The starting design is a 118-residue nanobody modelled against a type II toxin-antitoxin system RelE/ParE family toxin, lying across a surface of helices and strands.

Target: MKFETTPSFDGDVRRLKPAHLAEFRTVLREKFIPACDAFAKDPSTPWPASLRVKSMRAAPGIFEMTWSFSSPDGRATFEIVTVDDEPRIRWRRVGDHDVFRNP

Starting binder: EVQLVESGGGVVQPGGSLRLSCAASGFDIDNYFMAWYRQAAGIERELIASIFLGTLTLYVDSVKGRFTISRDNSENTMYLQMNSLRAEDTGLYYCAREGPKAGTADYWGQGTLVTVSS

The two are predicted to dock like this:
Amino acid sequence: MKFETTPSFDGDVRRLKPAHLAEFRTVLREKFIPACDAFAKDPSTPWPASLRVKSMRAAPGIFEMTWSFSSPDGRATFEIVTVDDEPRIRWRRVGDHDVFRNP
Amino acid sequence: EVQLVESGGGVVQPGGSLRLSCAASGFDIDNYFMAWYRQAAGIERELIASIFLGTLTLYVDSVKGRFTISRDNSENTMYLQMNSLRAEDTGLYYCAREGPKAGTADYWGQGTLVTVSS
């Protein structure tokens, strides 16, 4: 599974408080990347429940991921895009509740 | 086969600069947290900088503002630009592909020696 980012995501990352950035890095390392690796081996593999991944009805094709380590809950949005018949994760936003304003 | 090969170490005077490279093969560096570790004499290997997605960077306080981690996905290579070097930066520098648990690595390079002395 390949990953890419958007300018919005890059800006969001730079604006994260250090503690929230550390939490996001932990979620990615411990939960998200292993889930992507498992999916690559078996496409029927579900997202871990702890990531609370949801499809966003108001923004078709965009998924929301939520995690709880400290206050407030972290949120990120991503797309799954297909390039040369291979899926890629395209990261769009990261932050807290404000992510909903521009997913 | 996964391989990580460091280069760019050497002898430099205090205040000088070095750029370390870590050439990766057998995997795509885009897909993993990549890191630089440092080992000084008598001390355990310690994380000094980490990168994921080009923008999720982490630096330990002792190198902030002096070191810059980056990567070039077209070359599958990670870099560490080290400026304003100090004697305490002397050590063996390793690149690593980080595993799921913090402070652990799946793969290590051989290390490249950096000596800061007058």
């Amino acid at each position: 599974m390949k990953f890419e980012t958007t300018p919005s995501f890059d800006g969001d990352v730079r604006r994260l408080k250090p503690a929230h950035l550390a939490e996001f890095r932990t979620v990615l390392r411990e939960k998200f990347i292993p889930a992507c690796d498992a999916f690559a081996k078996d496409p029927s593999t579900p997202w871990p429940a702890s990531l609370r991944v949801k499809s966003m009805r108001a923004a078709p094709g965009i998924f929301e991921m939520t995690w709880s380590f400290s206050s407030p809950d972290g949120r990120a949005t991503f797309e799954i895009v297909t390039v040369d018949d291979e899926p890629r994760i395209r990261w769009r936003r990261v932050g807290d509740h404000d992510v909903f304003r521009n997913p | 086969e996964v391989q990580l090969v460091e280069s760019g170490g050497g002898v430099v005077q205090p205040g000088g600069s070095l750029r370390l490279s870590c050439a990766a093969s057998g995997f795509d560096i885009d897909n993993y947290f990549m890191a630089w570790y440092r080992q000084a004499a008598g001390i355990e290997r310690e994380l000094i900088a980490s990168i994921f997605l080009g923008t999720l960077t982490l630096y330990v306080d002792s190198v902030k503002g002096r070191f810059t981690i980056s990567r070039d996905n077209s070359e599958n290579t990670m870099y560490l630009q080290m400026n304003s070097l100090r004697a305490e930066d002397t050590g063996l520098y390793y690149c690593a592909r980080e595993g799921p648990k913090a402070g652990t690595a799946d793969y290590w390079g051989q290390g490249t020696l950096v000596t800061v002395s007058s």

All structures and outcomes here are computed predictions, plausible but unverified by experiment. Numbering is sequential along each chain, not by an antibody scheme.

The binder's CDR2 loop supplies most of the interface, setting Phe52, Leu53 and Leu56 against hydrophobic target residues, with Phe33 of CDR1 alongside. Binder Ser50 and the Leu56 backbone hydrogen-bond to target Arg25, while binder Asp28 and Glu98 form salt bridges with target Lys2 and Arg29, respectively. Each candidate mutates the binder and is compared with the baseline, the best design so far.

## Candidate 1: F33D

Q: Phe33 in CDR1 rests against target Arg25, Leu28, Arg29 and Ile33. Could F33D give a tighter hold?

A: No, the predicted hold is far looser. The binder has no reliable placement. Despite the nearby arginines, aspartate probably cannot replace the ring's broad nonpolar contact.

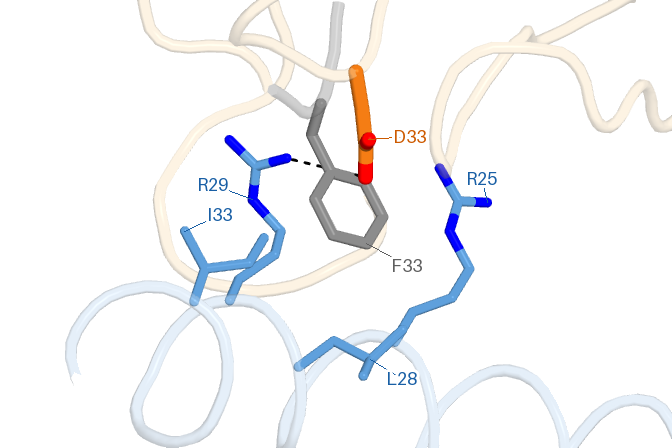
F33D, with the old side chain gray, the new one orange, and target Arg25, Leu28, Arg29 and Ile33 blue. Dashes in these pictures mark polar contacts in a single prediction; the text follows the consensus of the predictions, so the two can differ.

## Candidate 2: G99W

Q: Gly99 in CDR3 grazes target Arg29. Would G99W make the complex more or less stable?

A: Much less stable, by prediction. No convincing arrangement emerges, perhaps because tryptophan needs room that glycine does not, or distorts the loop.

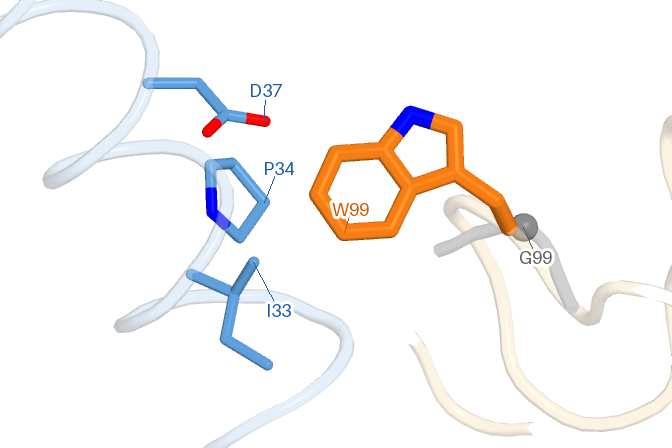
G99W with target Ile33, Pro34 and Asp37.

## Candidate 3: P100D

Q: Pro100 in CDR3 brushes target Arg29, Glu30 and Pro34. Is binding diminished in the P100D variant?

A: Yes, predicted binding is diminished. The same light contacts remain, so they offer no explanation. Lost loop rigidity or repulsion from target Glu30 may contribute.

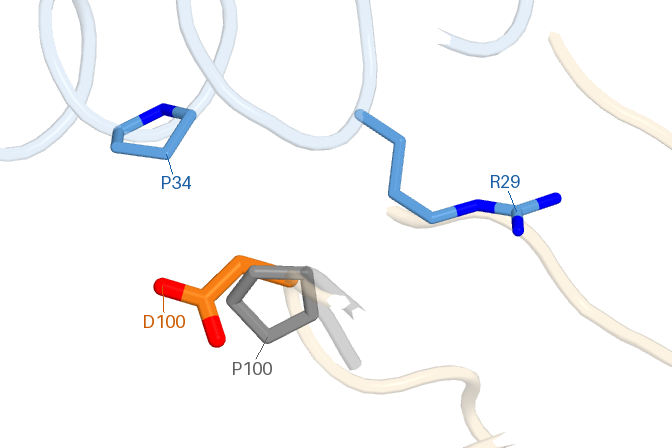
P100D with target Arg29 and Pro34.

## Candidate 4: F33L

Q: F33L puts a smaller hydrophobic side chain where the ring meets target Arg25, Leu28, Arg29 and Ile33. How does binding change?

A: Modelled binding erodes severely. As with aspartate, the binder's position becomes uncertain, suggesting that this site needs phenylalanine's size or flat shape as well as its hydrophobicity.

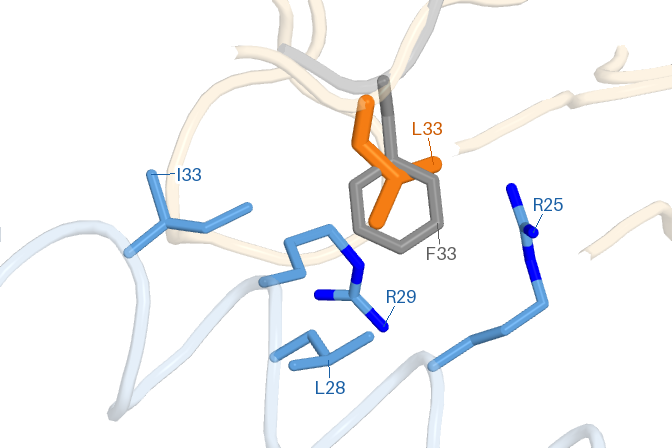
F33L with target Arg25, Leu28, Arg29 and Ile33.

## Candidate 5: F52S

Q: Phe52 in CDR2 nestles against target Phe3, Leu28 and Ile33. Is F52S bad news for binding?

A: Yes, binding is expected to suffer greatly. There is no dependable bound arrangement. Small, polar serine probably leaves this hydrophobic patch uncovered.

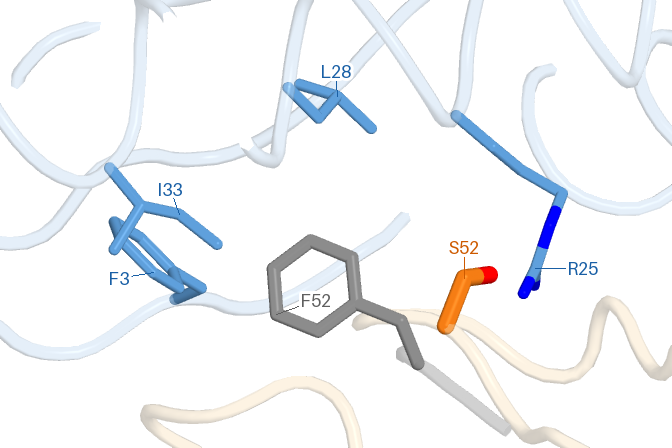
F52S laid onto the baseline's pose, with target Phe3, Arg25, Leu28 and Ile33.

## Candidate 6: T55D

Q: Thr55 in CDR2 leans on Asp10 in a target helix. Could T55D tighten the hold?

A: No, the computed hold is far looser. The binder cannot be placed with confidence, plausibly because the new carboxylate repels target Asp10.

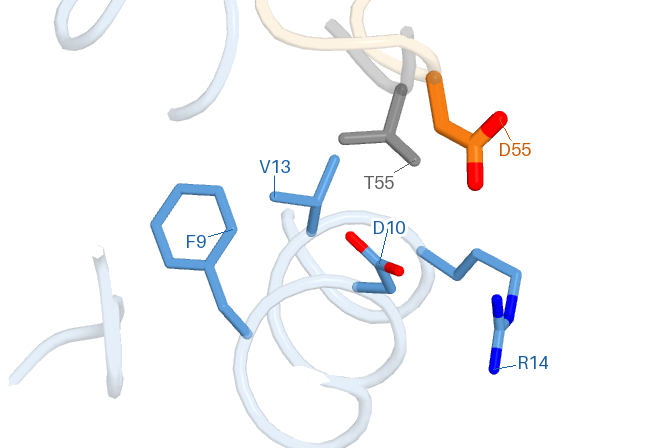
T55D with target Phe9, Asp10, Val13 and Arg14.

## Candidate 7: T55V

Q: T55V swaps the hydroxyl of that threonine, beside target Asp10, for a methyl group. Would the complex be more or less stable?

A: More stable, by prediction, so T55V joins the baseline. Valine keeps the Asp10 contact and adds target Phe9 and Val13, though binder Leu56 gives up Phe9. A nonpolar side chain of similar size seems to suit this helix face better.

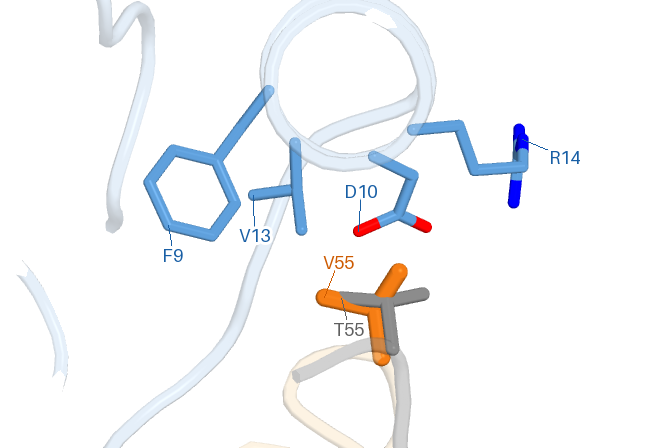
T55V with target Phe9, Asp10, Val13 and Arg14.

## Candidate 8: D30G and L58T

Q: Asp30 in CDR1 skims target Lys2 and Phe3, and Leu58 in CDR2 lies against target Arg25. Is binding diminished with D30G and L58T together?

A: No, predicted binding is enhanced, and both mutations enter the baseline. Gly30 grazes only Phe3, and Thr58 still meets Arg25. These contacts do not explain the gain, and neither mutation can be credited alone.

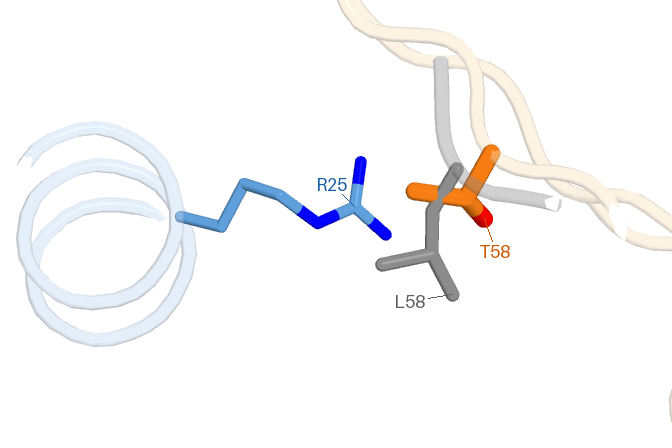
L58T with target Arg25.

## Candidate 9: Y32L

Q: In the baseline, Tyr32 of CDR1 presses against target Ile33 and Asp37 and hydrogen-bonds to the latter. How does Y32L change binding?

A: It sharply erodes predicted binding. Leucine just reaches Ile33 and has no hydroxyl for Asp37. Binder Asn31 also loses target Met1 and Phe3, and binder Val55 loses target Phe9, so tyrosine may steady the wider interface.

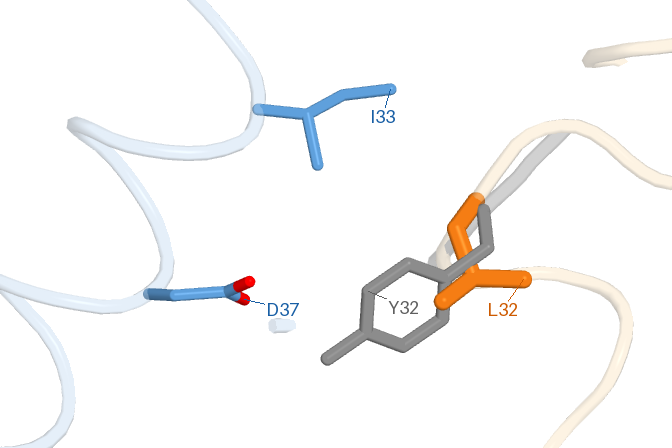
Y32L with target Ile33 and Asp37.

## Candidate 10: A102P and T104S

Q: In CDR3, Ala102 brushes target Arg29, while Thr104 makes no lasting contact. Are A102P and T104S together bad news?

A: No, the prediction is neutral, and the baseline stands. Pro102 grazes target Arg29 and Glu30, and Ser104 stays unengaged. Both positions are probably too peripheral to matter much.

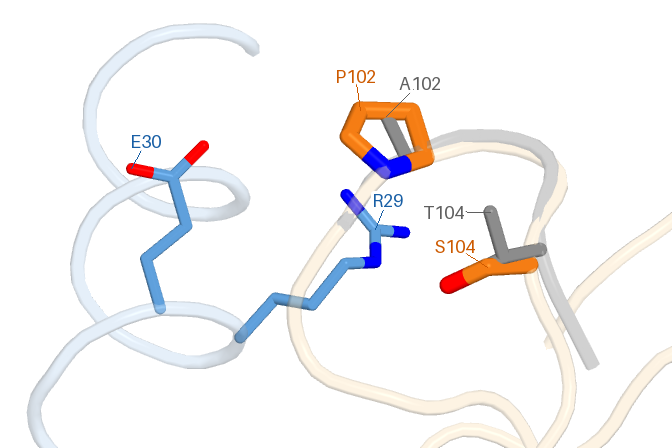
A102P and T104S with target Arg29 and Glu30.

## Candidate 11: N31M

Q: Asn31 in CDR1 hydrogen-bonds to the backbone of target Met1 and rests on target Phe3. Could N31M give a tighter hold?

A: No, the modelled hold stays similar, and the mutation is not kept. Methionine lies against Met1 and Phe3, and the added packing may just offset the lost hydrogen bond.

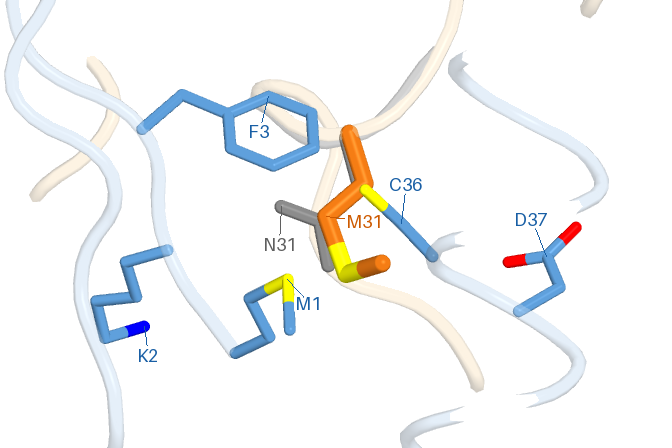
N31M with target Met1, Lys2, Phe3, Cys36 and Asp37.

## Candidate 12: F52G and T58V

Q: Phe52 covers target Phe3, Leu28 and Ile33, and Thr58 meets target Arg25. Would F52G with T58V make the complex more or less stable?

A: Less stable, as computed. Gly52 only skims Arg25, Val58 keeps its contact, and binder Asn31 loses Phe3. Binder Leu53 and Leu56 gain packing against target Leu28 and Arg25, respectively, and the binder's Pro100 backbone hydrogen-bonds to target Arg29. Given F52S, the missing ring is a plausible cause, though the two mutations are not separated.

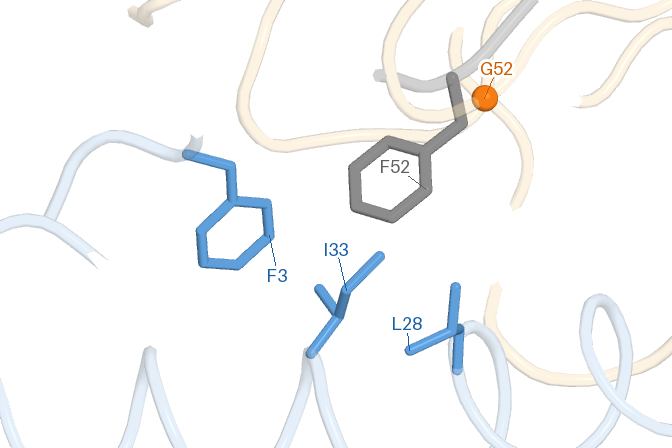
F52G with target Phe3, Leu28 and Ile33.

## Candidate 13: T57D

Q: Thr57 in CDR2 lightly touches target Arg25. Is binding diminished in the T57D variant?

A: Yes, it is predicted to be diminished. Aspartate touches Arg25 just as lightly and forms no salt bridge. The contacts leave the loss unexplained.

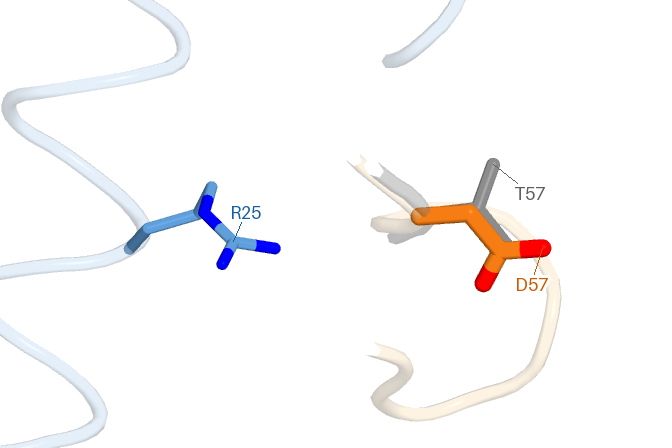
T57D with target Arg25.

## Candidate 14: N31L

Q: N31L replaces the asparagine that bonds to the target's Met1 backbone and contacts its Phe3. How does binding change?

A: Predicted binding gets a boost, and N31L joins the baseline. Leucine gives up the hydrogen bond and settles against target Lys2 and Phe3. Since methionine brings no gain, leucine's branched shape probably fits this strand in a way that hydrophobicity alone does not ensure.

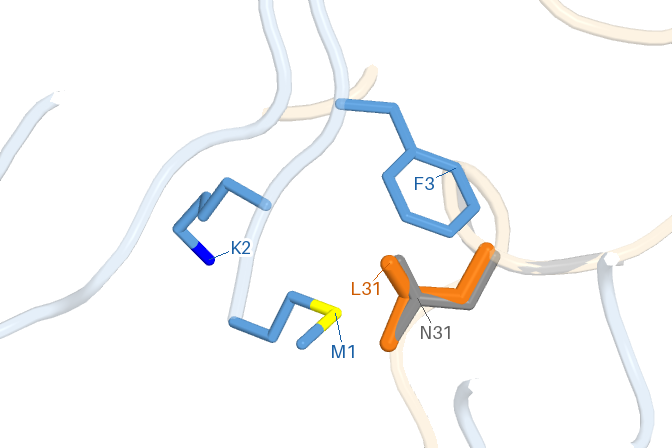
N31L with target Met1, Lys2 and Phe3.

## Candidate 15: L53F

Q: Leu53 in CDR2 sits among target Phe3, Thr5, Phe9 and Trp91. Is L53F bad news for binding?

A: Yes, modelled binding suffers. The ring keeps those partners, but binder Val55 loses Phe9, and binder Leu56 trades its backbone hydrogen bond to target Arg25 for packing. The extra bulk probably nudges the loop out of place.

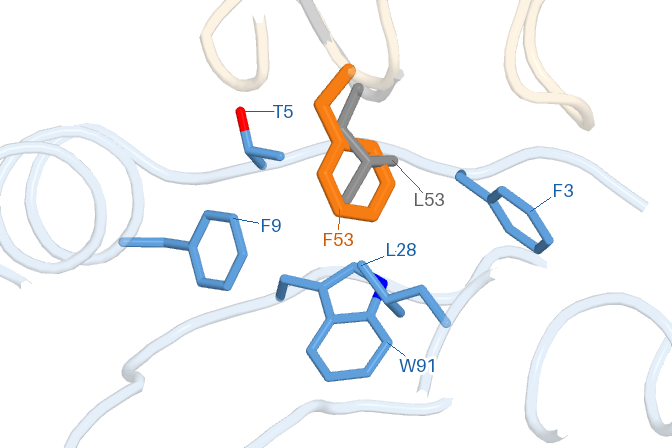
L53F with target Phe3, Thr5, Phe9, Leu28 and Trp91.

## Candidate 16: S50G and V55L

Q: In CDR2, Ser50 hydrogen-bonds to target Arg25, and Val55 contacts target Phe9, Asp10 and Val13. Could S50G with V55L tighten the hold?

A: No, the expected hold is far looser. No trustworthy placement results. Glycine removes the bonding hydroxyl and leucine may crowd the helix, so either or both could be responsible.

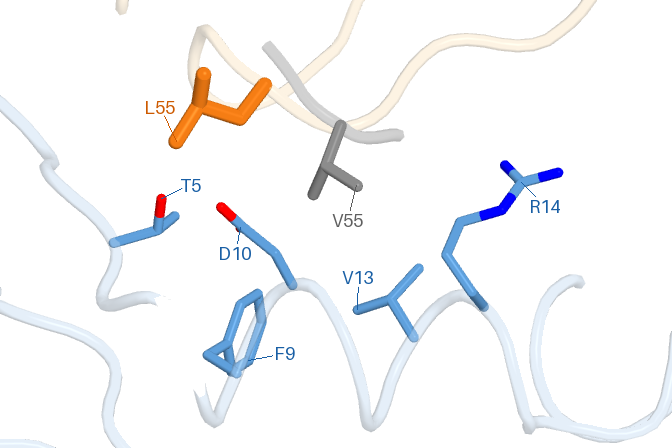
V55L with target Thr5, Phe9, Asp10, Val13 and Arg14.

## Candidate 17: G30A

Q: Gly30 in CDR1 grazes target Phe3. Would G30A make the complex more or less stable?

A: Much less stable, by prediction. Alanine still grazes Phe3, but binder Tyr32 loses its packing against target Ile33 and Asp37, along with its hydrogen bond. The methyl group may shift the loop, although earlier baselines accommodate aspartate here, so size alone is an incomplete explanation.

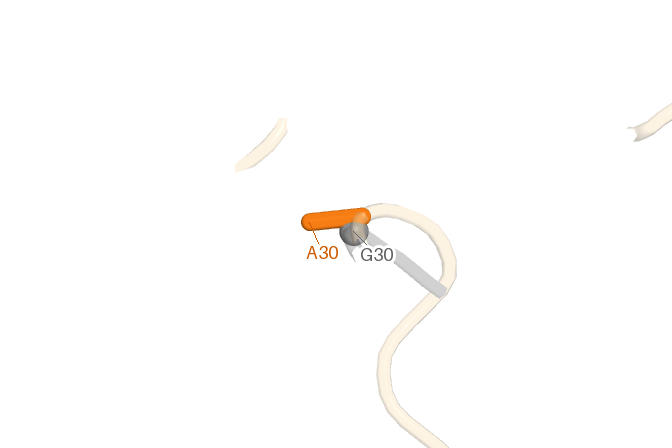
G30A, with no target residue near enough to be drawn.

## Candidate 18: T58D

Q: Thr58 lies against target Arg25. Is binding diminished in the T58D variant?

A: No, predicted binding is about the same, and the baseline stands. Aspartate keeps the contact. Arg25 loses its hydrogen bonds to binder Ser50 and the Leu56 backbone but gains one to the binder's Thr57 backbone, which may compensate.

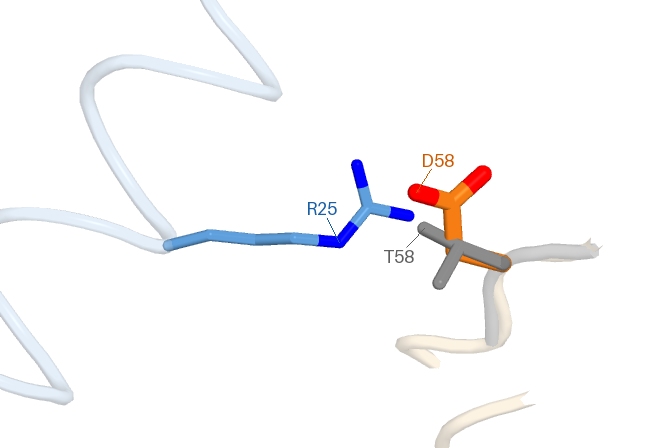
T58D with target Arg25.

## What the target wants

The best design is candidate 14, which carries D30G, N31L, T55V and L58T. It is predicted to bind far better than the start, with a confidently modelled interface.

Final binder: EVQLVESGGGVVQPGGSLRLSCAASGFDIGLYFMAWYRQAAGIERELIASIFLGVLTTYVDSVKGRFTISRDNSENTMYLQMNSLRAEDTGLYYCAREGPKAGTADYWGQGTLVTVSS

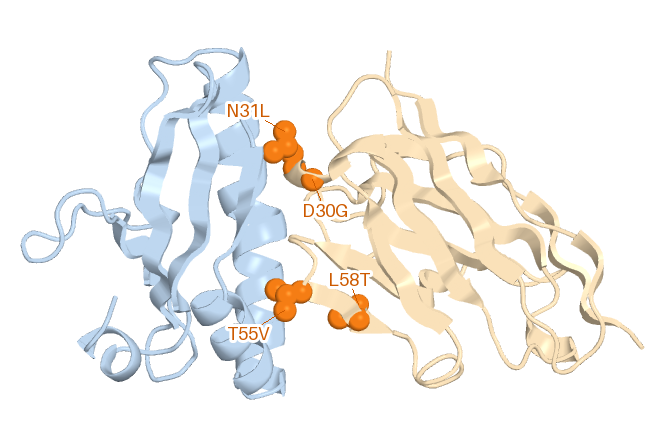
The final complex, with the target pale blue, the binder pale orange, and side chains that differ from the start as orange spheres.

The predictions favor a largely hydrophobic interface carried by CDR1 and CDR2. Binder Phe33 and Phe52 supply rings to cover target Leu28 and Ile33, and binder Tyr32 adds a ring with a hydroxyl for target Asp37. Branched nonpolar side chains suit the other sites: binder Leu31 against target Lys2 and Phe3, binder Leu53 among the target's aromatic residues, and binder Val55 on the helix bearing Phe9 and Val13. Binder Asp28, Ser50 and Leu56 also make contacts, though none is tested alone.

Glycine is favored at binder position 30, while position 58 accepts threonine or aspartate, and positions 102 and 104 tolerate the changes tried. The predictions argue against shrinking the aromatic residues, putting alanine at 30, adding bulk at 53 or 99, or placing aspartate at 33, 55, 57 or 100, even with a target arginine nearby.